# Editing a minibinder against inorganic pyrophosphatase

Target, inorganic pyrophosphatase from the Terrabacteria group: MRALVEIPKGSRNKYEFDEETKEIEFDRRLFGAVSFPTDYGFVRDTRTEEGDPLDILVCVAEPTFPGCIVPVKVIALLKMRADDGRDDKVVGVPAGDPAWNKIDEIDELPGDLKDEIAHFFAVYTDLEGEEVEIDGWGSSDEALELIEDCRQRYKEG

Starting binder: MTEPEEITGNFMRRMLRLYRENAAAGSPEAANFMRKFLRTADAALAHGYRLSPEMERLVAEVRREAQ

Here is the predicted structure of the unmutated complex.
Amino acid sequence: MRALVEIPKGSRNKYEFDEETKEIEFDRRLFGAVSFPTDYGFVRDTRTEEGDPLDILVCVAEPTFPGCIVPVKVIALLKMRADDGRDDKVVGVPAGDPAWNKIDEIDELPGDLKDEIAHFFAVYTDLEGEEVEIDGWGSSDEALELIEDCRQRYKEG
Amino acid sequence: MTEPEEITGNFMRRMLRLYRENAAAGSPEAANFMRKFLRTADAALAHGYRLSPEMERLVAEVRREAQ
């Protein structure tokens, strides 16, 4: 499956794709002393029940750039809730990168990246007053089911 | 130009606008947007994306301003 990157790894700036304009817009600089631990964007041709594209984290060694298309191998689902409800994120690795593409599940990520991802989303809005709960990790199969559901919703319009 | 190339190009135009506006206002944020503009250009070209001829001229202009 293919991700479109909105925010490159290491960014303190939050960018967001606008479906109506087809532009990636500057939203805000993150308030805390935090930066994105992975590339962040959305799964192409998807729509959640809330109407947004489905979010995805792409584990990379070096950041890409806003608008980059990355072929992704899915490895997990980050289950979380924000003030406005369910806010799960797909997690993947670059399918064409031999340094990453032998990873099949979240526990195989190098170093403490799994924990860094969960920690970042648990805290990145603390100084902005939004509360987030991390419910845990889902399997690659759960993530693939969510992707297919969101692809079907996109097709139906 | 492909749709992803257009998305990146439009992002670069937005970074350029923010750079120019902040520079005119004397804001220290101008340097942040300049760096995002130039770094995105470098990364996109290295990845194999094309920039329009006008965008390439703007990149060269901003590089000169950064010196």
């Amino acid at each position: 499956m293919r991700a479109l990157v909105e925010i490159p790894k290491g960014s303190r700036n939050k960018y967001e794709f606008d479906e109506e304009t087809k532009e990636i817009e500057f939203d805000r600089r993150l308030f805390g002393a935090v930066s994105f631990p992975t590339d962040y964007g959305f799964v192409r041709d998807t729509r959640t029940e809330e109407g947004d594209p489905l979010d995805i984290l792409v584990c990379v060694a070096e950041p890409t750039f806003p608008g980059c298309i990355v072929p992704v191998k899915v490895i997990a689902l980050l289950k979380m809730r924000a003030d406005d409800g369910r806010d799960d994120k797909v997690v993947g690795v670059p399918a064409g990168d031999p340094a990453w593409n032998k990873i099949d599940e979240i526990d195989e990520l190098p170093g403490d990246l799994k924990d860094e991802i969960a920690h970042f989303f648990a805290v990145y809005t603390d100084l902005e007053g939004e509360e987030v709960e991390i419910d845990g990790w889902g399997s690659s199969d759960e993530a693939l089911e969510l992707i297919e559901d969101c692809r079907q919703r996109y097709k139906e319009g | 130009m492909t749709e992803p190339e257009e998305i990146t190009g439009n992002f670069m135009r937005r970074m350029l606008r923010l750079y120019r506006e902040n520079a005119a206002a004397g804001s220290p944020e101008a340097a942040n947007f300049m760096r995002k503009f130039l770094r995105t250009a470098d990364a996109a070209l290295a990845h194999g994306y094309r920039l329009s001829p006008e965008m390439e001229r703007l990149v060269a202009e901003v590089r000169r301003e950064a010196q």

Every structure and outcome here is a computed prediction, and none has been measured in a laboratory.

## I to Y at position 7, F to S at position 11

In the binder's first helix, I7 rests against target F17 and I24, while F11 meets target Y15, I24 and P66. What happens when both change?

Result: The modelled interface deteriorates sharply, and the starting design remains the baseline. The mutant cannot be placed reliably on the target. Tyrosine may crowd its site, and serine may leave a hydrophobic gap, but their effects are not separated here.

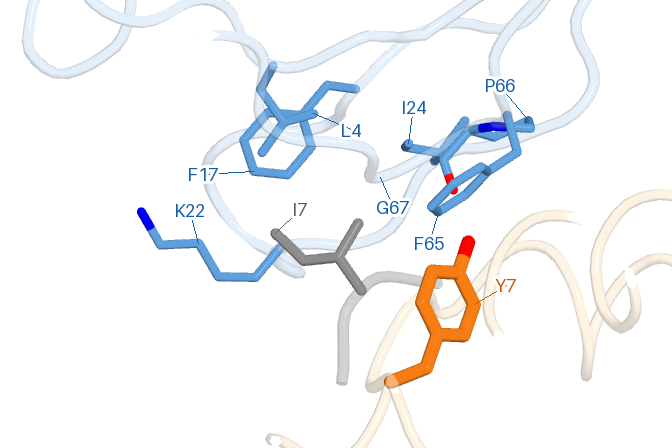
I to Y at position 7, overlaid on the baseline pose, with the old side chain gray, the new one orange and target residues, including F17 and I24, blue. Dashes in these pictures mark polar contacts in a single prediction; some don't hold up in repeat predictions, and the text doesn't count them.

## F to Y at position 11

Can the binder's F11, lying against target Y15, I24 and P66, take an added hydroxyl?

Result: The edit is predicted to be very harmful, leaving no trustworthy pose. This largely nonpolar site probably lacks the room or a hydrogen-bond partner for the hydroxyl.

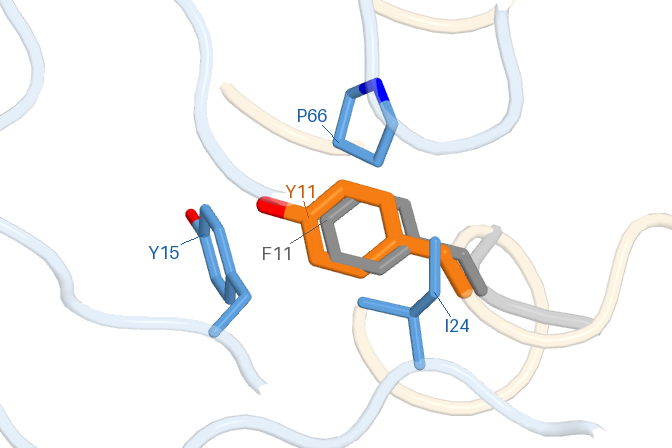
F to Y at position 11, overlaid on the baseline pose beside target Y15, I24 and P66.

## I to V at position 7, M to V at position 15

Binder I7 touches target F17 and I24, and M15, further along the helix, touches target Y15. How do two smaller side chains fare?

Result: This mutant comes out far behind in the prediction, with its placement uncertain. Valine's shorter reach and lower helix propensity could both matter, though neither edit can be singled out.

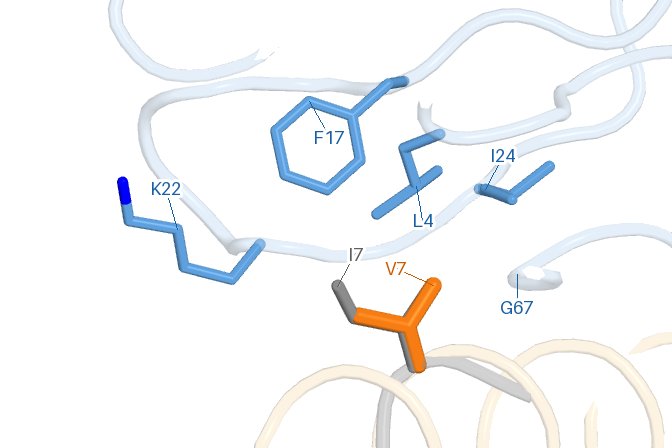
I to V at position 7, near target F17 and I24.

## E to Q at position 29

E29, in the binder's second helix, forms a salt bridge with target R29. What does removing its charge do?

Result: It brings a predicted loss. Q29 makes no lasting contact with the target, which suggests that the attraction to R29 depends on a negative charge.

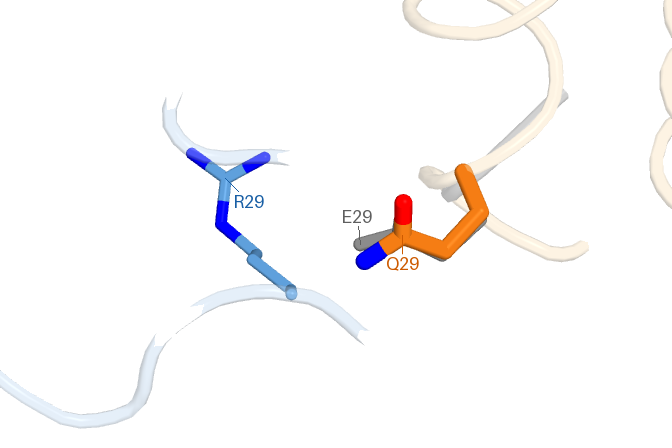
E to Q at position 29, with target R29.

## H to Y at position 47

Binder H47, late in the second helix, leans on target F65 and C68. How does a larger aromatic side chain compare?

Result: The modelled interface improves, and this mutant becomes the baseline. Y47 keeps both contacts and adds a hydrogen bond to the backbone of target I69. Its extra length probably brings that strand within reach.

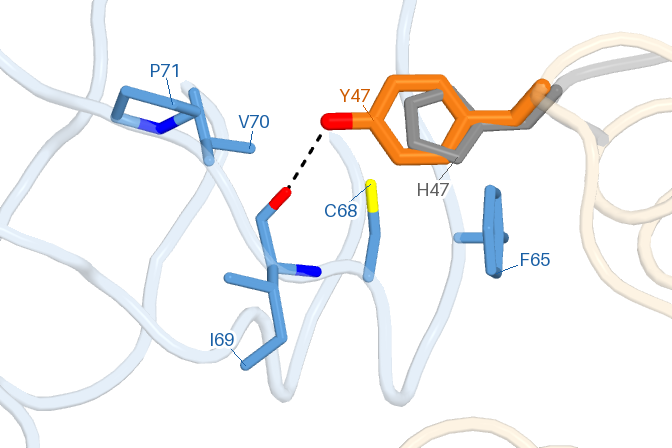
H to Y at position 47, near target F65, C68 and I69.

## I to Y at position 7

What happens when the only edit puts tyrosine in place of binder I7, against target F17 and I24?

Result: The predicted loss is large, and no dependable pose emerges. This edit is therefore damaging even with binder F11 intact, perhaps because the ring is too bulky for the space.

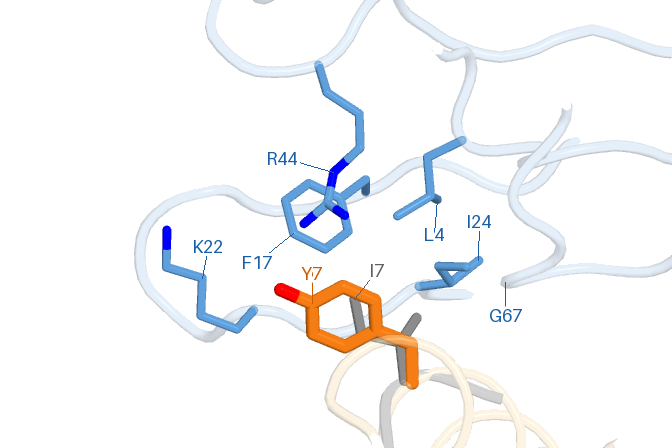
I to Y at position 7, among target L4, F17, K22 and I24.

## R to L at position 14

R14, in the binder's first helix, makes salt bridges with target E23 and E25 and also lies against E25. What follows from trading its charge for a hydrophobic side chain?

Result: The edit is predicted to be helpful and joins the baseline. L14 contacts target E25 and F26, while binder L18 loses F26. Binder E3 gains a salt bridge with target K22, binder N10 hydrogen-bonds to the K22 backbone, and binder I7 reaches target G67. Nonpolar packing and these adjustments seem to outweigh the lost salt bridges.

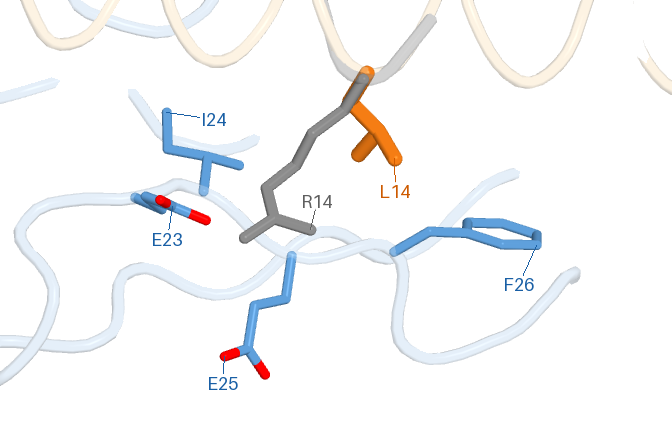
R to L at position 14, alongside target E23, I24, E25 and F26.

## Y to N at position 47

Binder Y47 touches target F65 and C68 and hydrogen-bonds to the I69 backbone. Can a small polar residue do the same job?

Result: The mutant comes out behind in the prediction, so Y47 stays. N47 retains only the F65 contact, apparently being too short for the others.

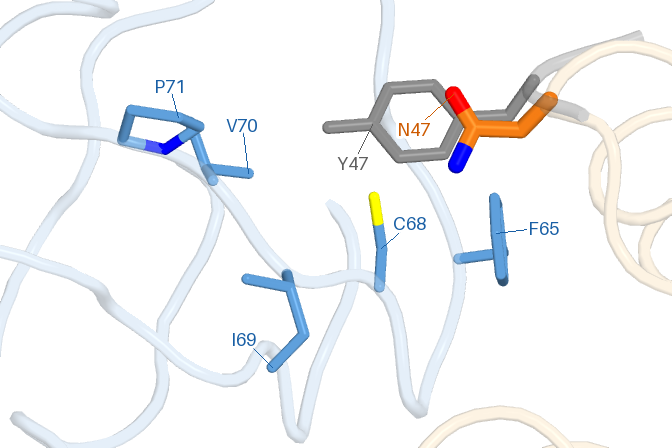
Y to N at position 47, near target F65, C68 and I69.

## Y to R at position 49

Y49, in a binder loop, lies against target F65, G67 and C68 and hydrogen-bonds to the backbone of G67 and I69. How does arginine fare here?

Result: The modelled interface deteriorates badly. R49 keeps only the F65 contact and the G67 hydrogen bond, although binder E6 and I7 newly touch target K22 and L4, respectively. A flexible, charged chain probably cannot match tyrosine's combination of ring packing and hydrogen bonding.

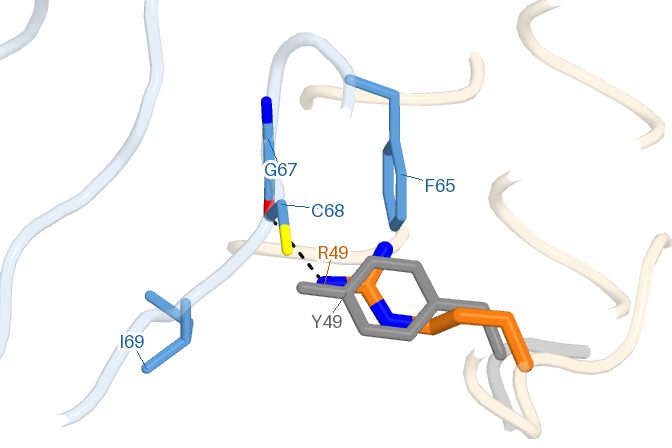
Y to R at position 49, with target F65, G67, C68 and I69.

## A to I at position 44

A44, in the binder's second helix, sits against target F65. What does more hydrophobic bulk do?

Result: It is predicted to be very harmful. I44 still touches F65, but binder Y47 no longer does, and binder E3 and N10 lose their bonds to target K22. Binder N10, F33 and Y47 gain interactions with target E23, F26 and E62, respectively, suggesting that the bulk shifts the whole binder.

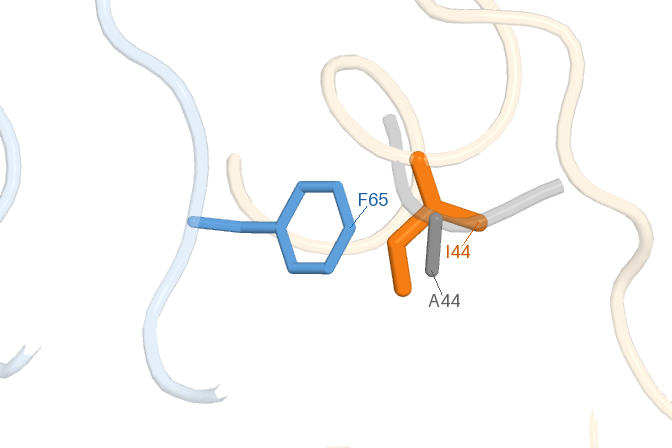
A to I at position 44, beside target F65.

## E to L at position 3, M to Q at position 15

Binder E3 forms salt bridges with target K22 and R44, while binder M15 now only grazes target Y15. What comes of editing both first-helix positions?

Result: The mutant falls far behind in the prediction. L3 touches K22 but cannot form salt bridges, and Q15 still grazes Y15. Losing the charge pairs is a plausible cause, though the edit at position 15 may contribute.

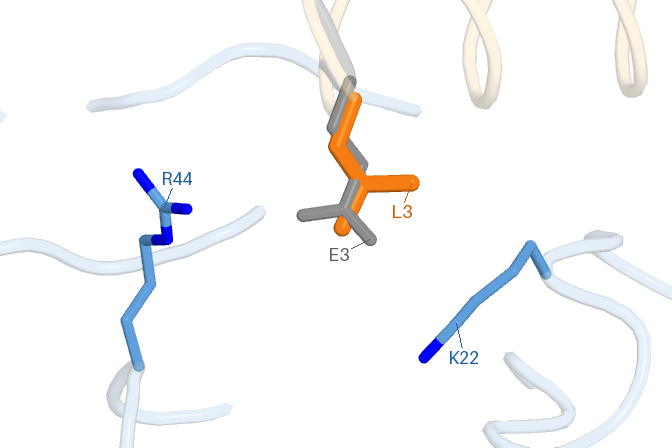
E to L at position 3, with target K22 and R44.

## F to L at position 11

Can a nonaromatic hydrophobic residue stand in for binder F11 against target Y15, I24 and P66?

Result: A large predicted loss follows, with no reliable placement on the target. Since tyrosine also fares badly, the site seems to need phenylalanine's particular shape as well as its nonpolar character.

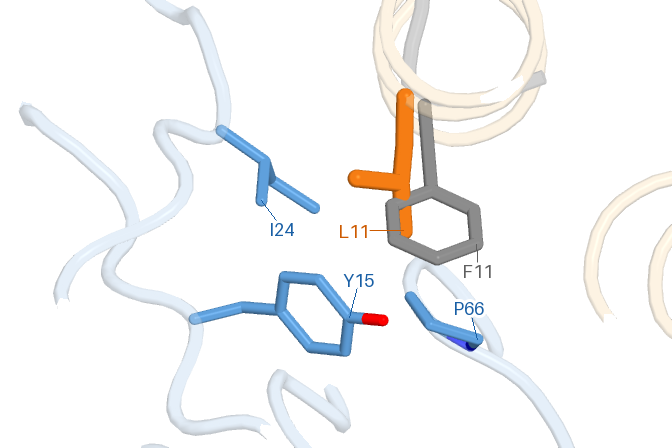
F to L at position 11, among target Y15, I24 and P66.

## N to E at position 32, K to E at position 36

In the binder's second helix, N32 has no consistent target contact, and K36 only brushes target N13 and Y15. What do two acidic residues change?

Result: The pair gives a predicted gain, and both edits enter the baseline. E32 hydrogen-bonds to target N13 and forms a salt bridge with target R29. E36 skims target P8 and P66, and binder L18 regains target F26. Better charge matching near R29 is a likely reason, but neither edit is tested alone.

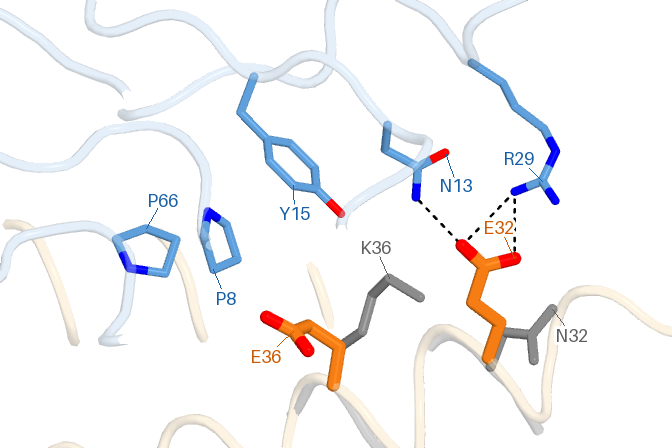
N to E at position 32 and K to E at position 36, with target P8, N13, Y15, R29 and P66.

## N to V at position 10, E to W at position 32

Binder N10 touches target E23 and hydrogen-bonds to the K22 backbone, while binder E32 engages target N13 and R29. How do hydrophobic replacements compare?

Result: Together they are predicted to be very harmful. V10 touches target E23 and I24 without the hydrogen bond, and W32 merely brushes R29. Binder L14 reaches I24 and binder E29 pairs with R29, but this probably cannot offset the lost polar bonds. Each edit's share is unknown.

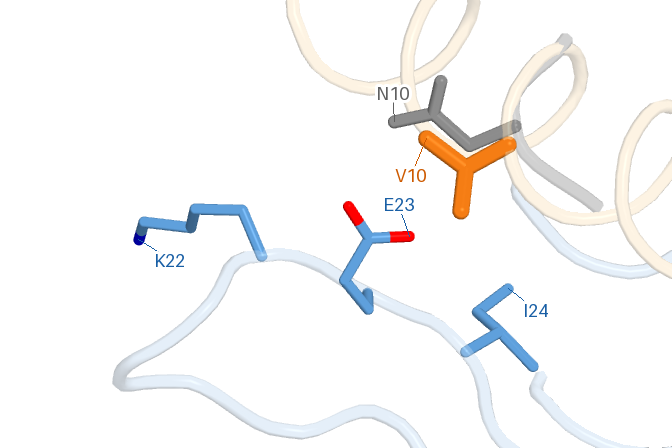
N to V at position 10, near target K22, E23 and I24.

## N to H at position 10

What if histidine replaces binder N10, the first-helix residue that touches target E23 and bonds to the K22 backbone?

Result: The edit is predicted to be harmless but offers no clear gain, so the baseline stands. H10 keeps the E23 contact and drops the hydrogen bond, suggesting that this bond is dispensable.

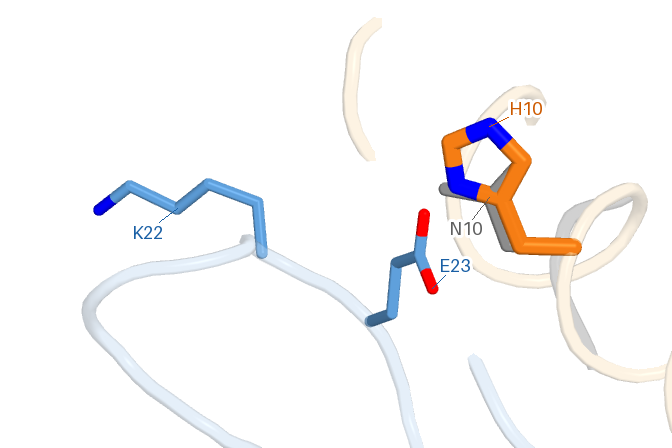
N to H at position 10, beside target K22 and E23.

## A to R at position 44

Binder A44 meets target F65 with just a methyl side chain. How does a long, flexible, charged one fare?

Result: The modelled interface deteriorates steeply, and alanine stays. The arginine still touches F65, but binder E3 loses its salt bridge with target K22, binder Y47 its hydrogen bond to target I69, and binder Y49 its packing against target G67. As with isoleucine, crowding is the likely cause.

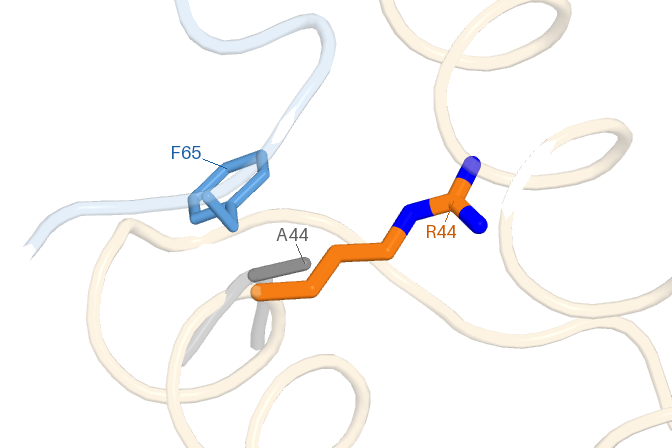
A to R at position 44, beside target F65.

## What this target wants from a binder

The best design overall is: MTEPEEITGNFMRLMLRLYRENAAAGSPEAAEFMREFLRTADAALAYGYRLSPEMERLVAEVRREAQ

It carries R to L at position 14, N to E at position 32, K to E at position 36 and H to Y at position 47. It comes out far ahead of the start in the prediction, with a confidently modelled interface.

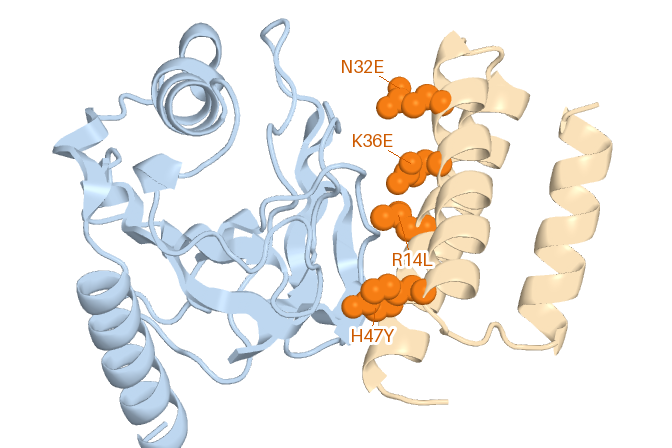
The final complex, with the target pale blue, the binder pale orange and side chains that differ from the start as orange spheres.

The predictions favor a closely fitted hydrophobic face on the binder's first helix: isoleucine at 7 against target F17 and I24, phenylalanine at 11 against target Y15, I24 and P66, and leucine at 14 beside target F26. Around target F65, they favor a small alanine at binder position 44 and tyrosines at 47 and 49, which both pack and hydrogen-bond to the target backbone.

Acidic binder residues are favored opposite the target's positive charges, with E3 facing K22 and R44, and E32, introduced together with E36, facing R29. Binder position 10 tolerates histidine.

The predictions argue against tyrosine at 7, even conservative replacements at 11, added bulk at 44, asparagine at 47, arginine at 49, and removing the acid that pairs with target R29.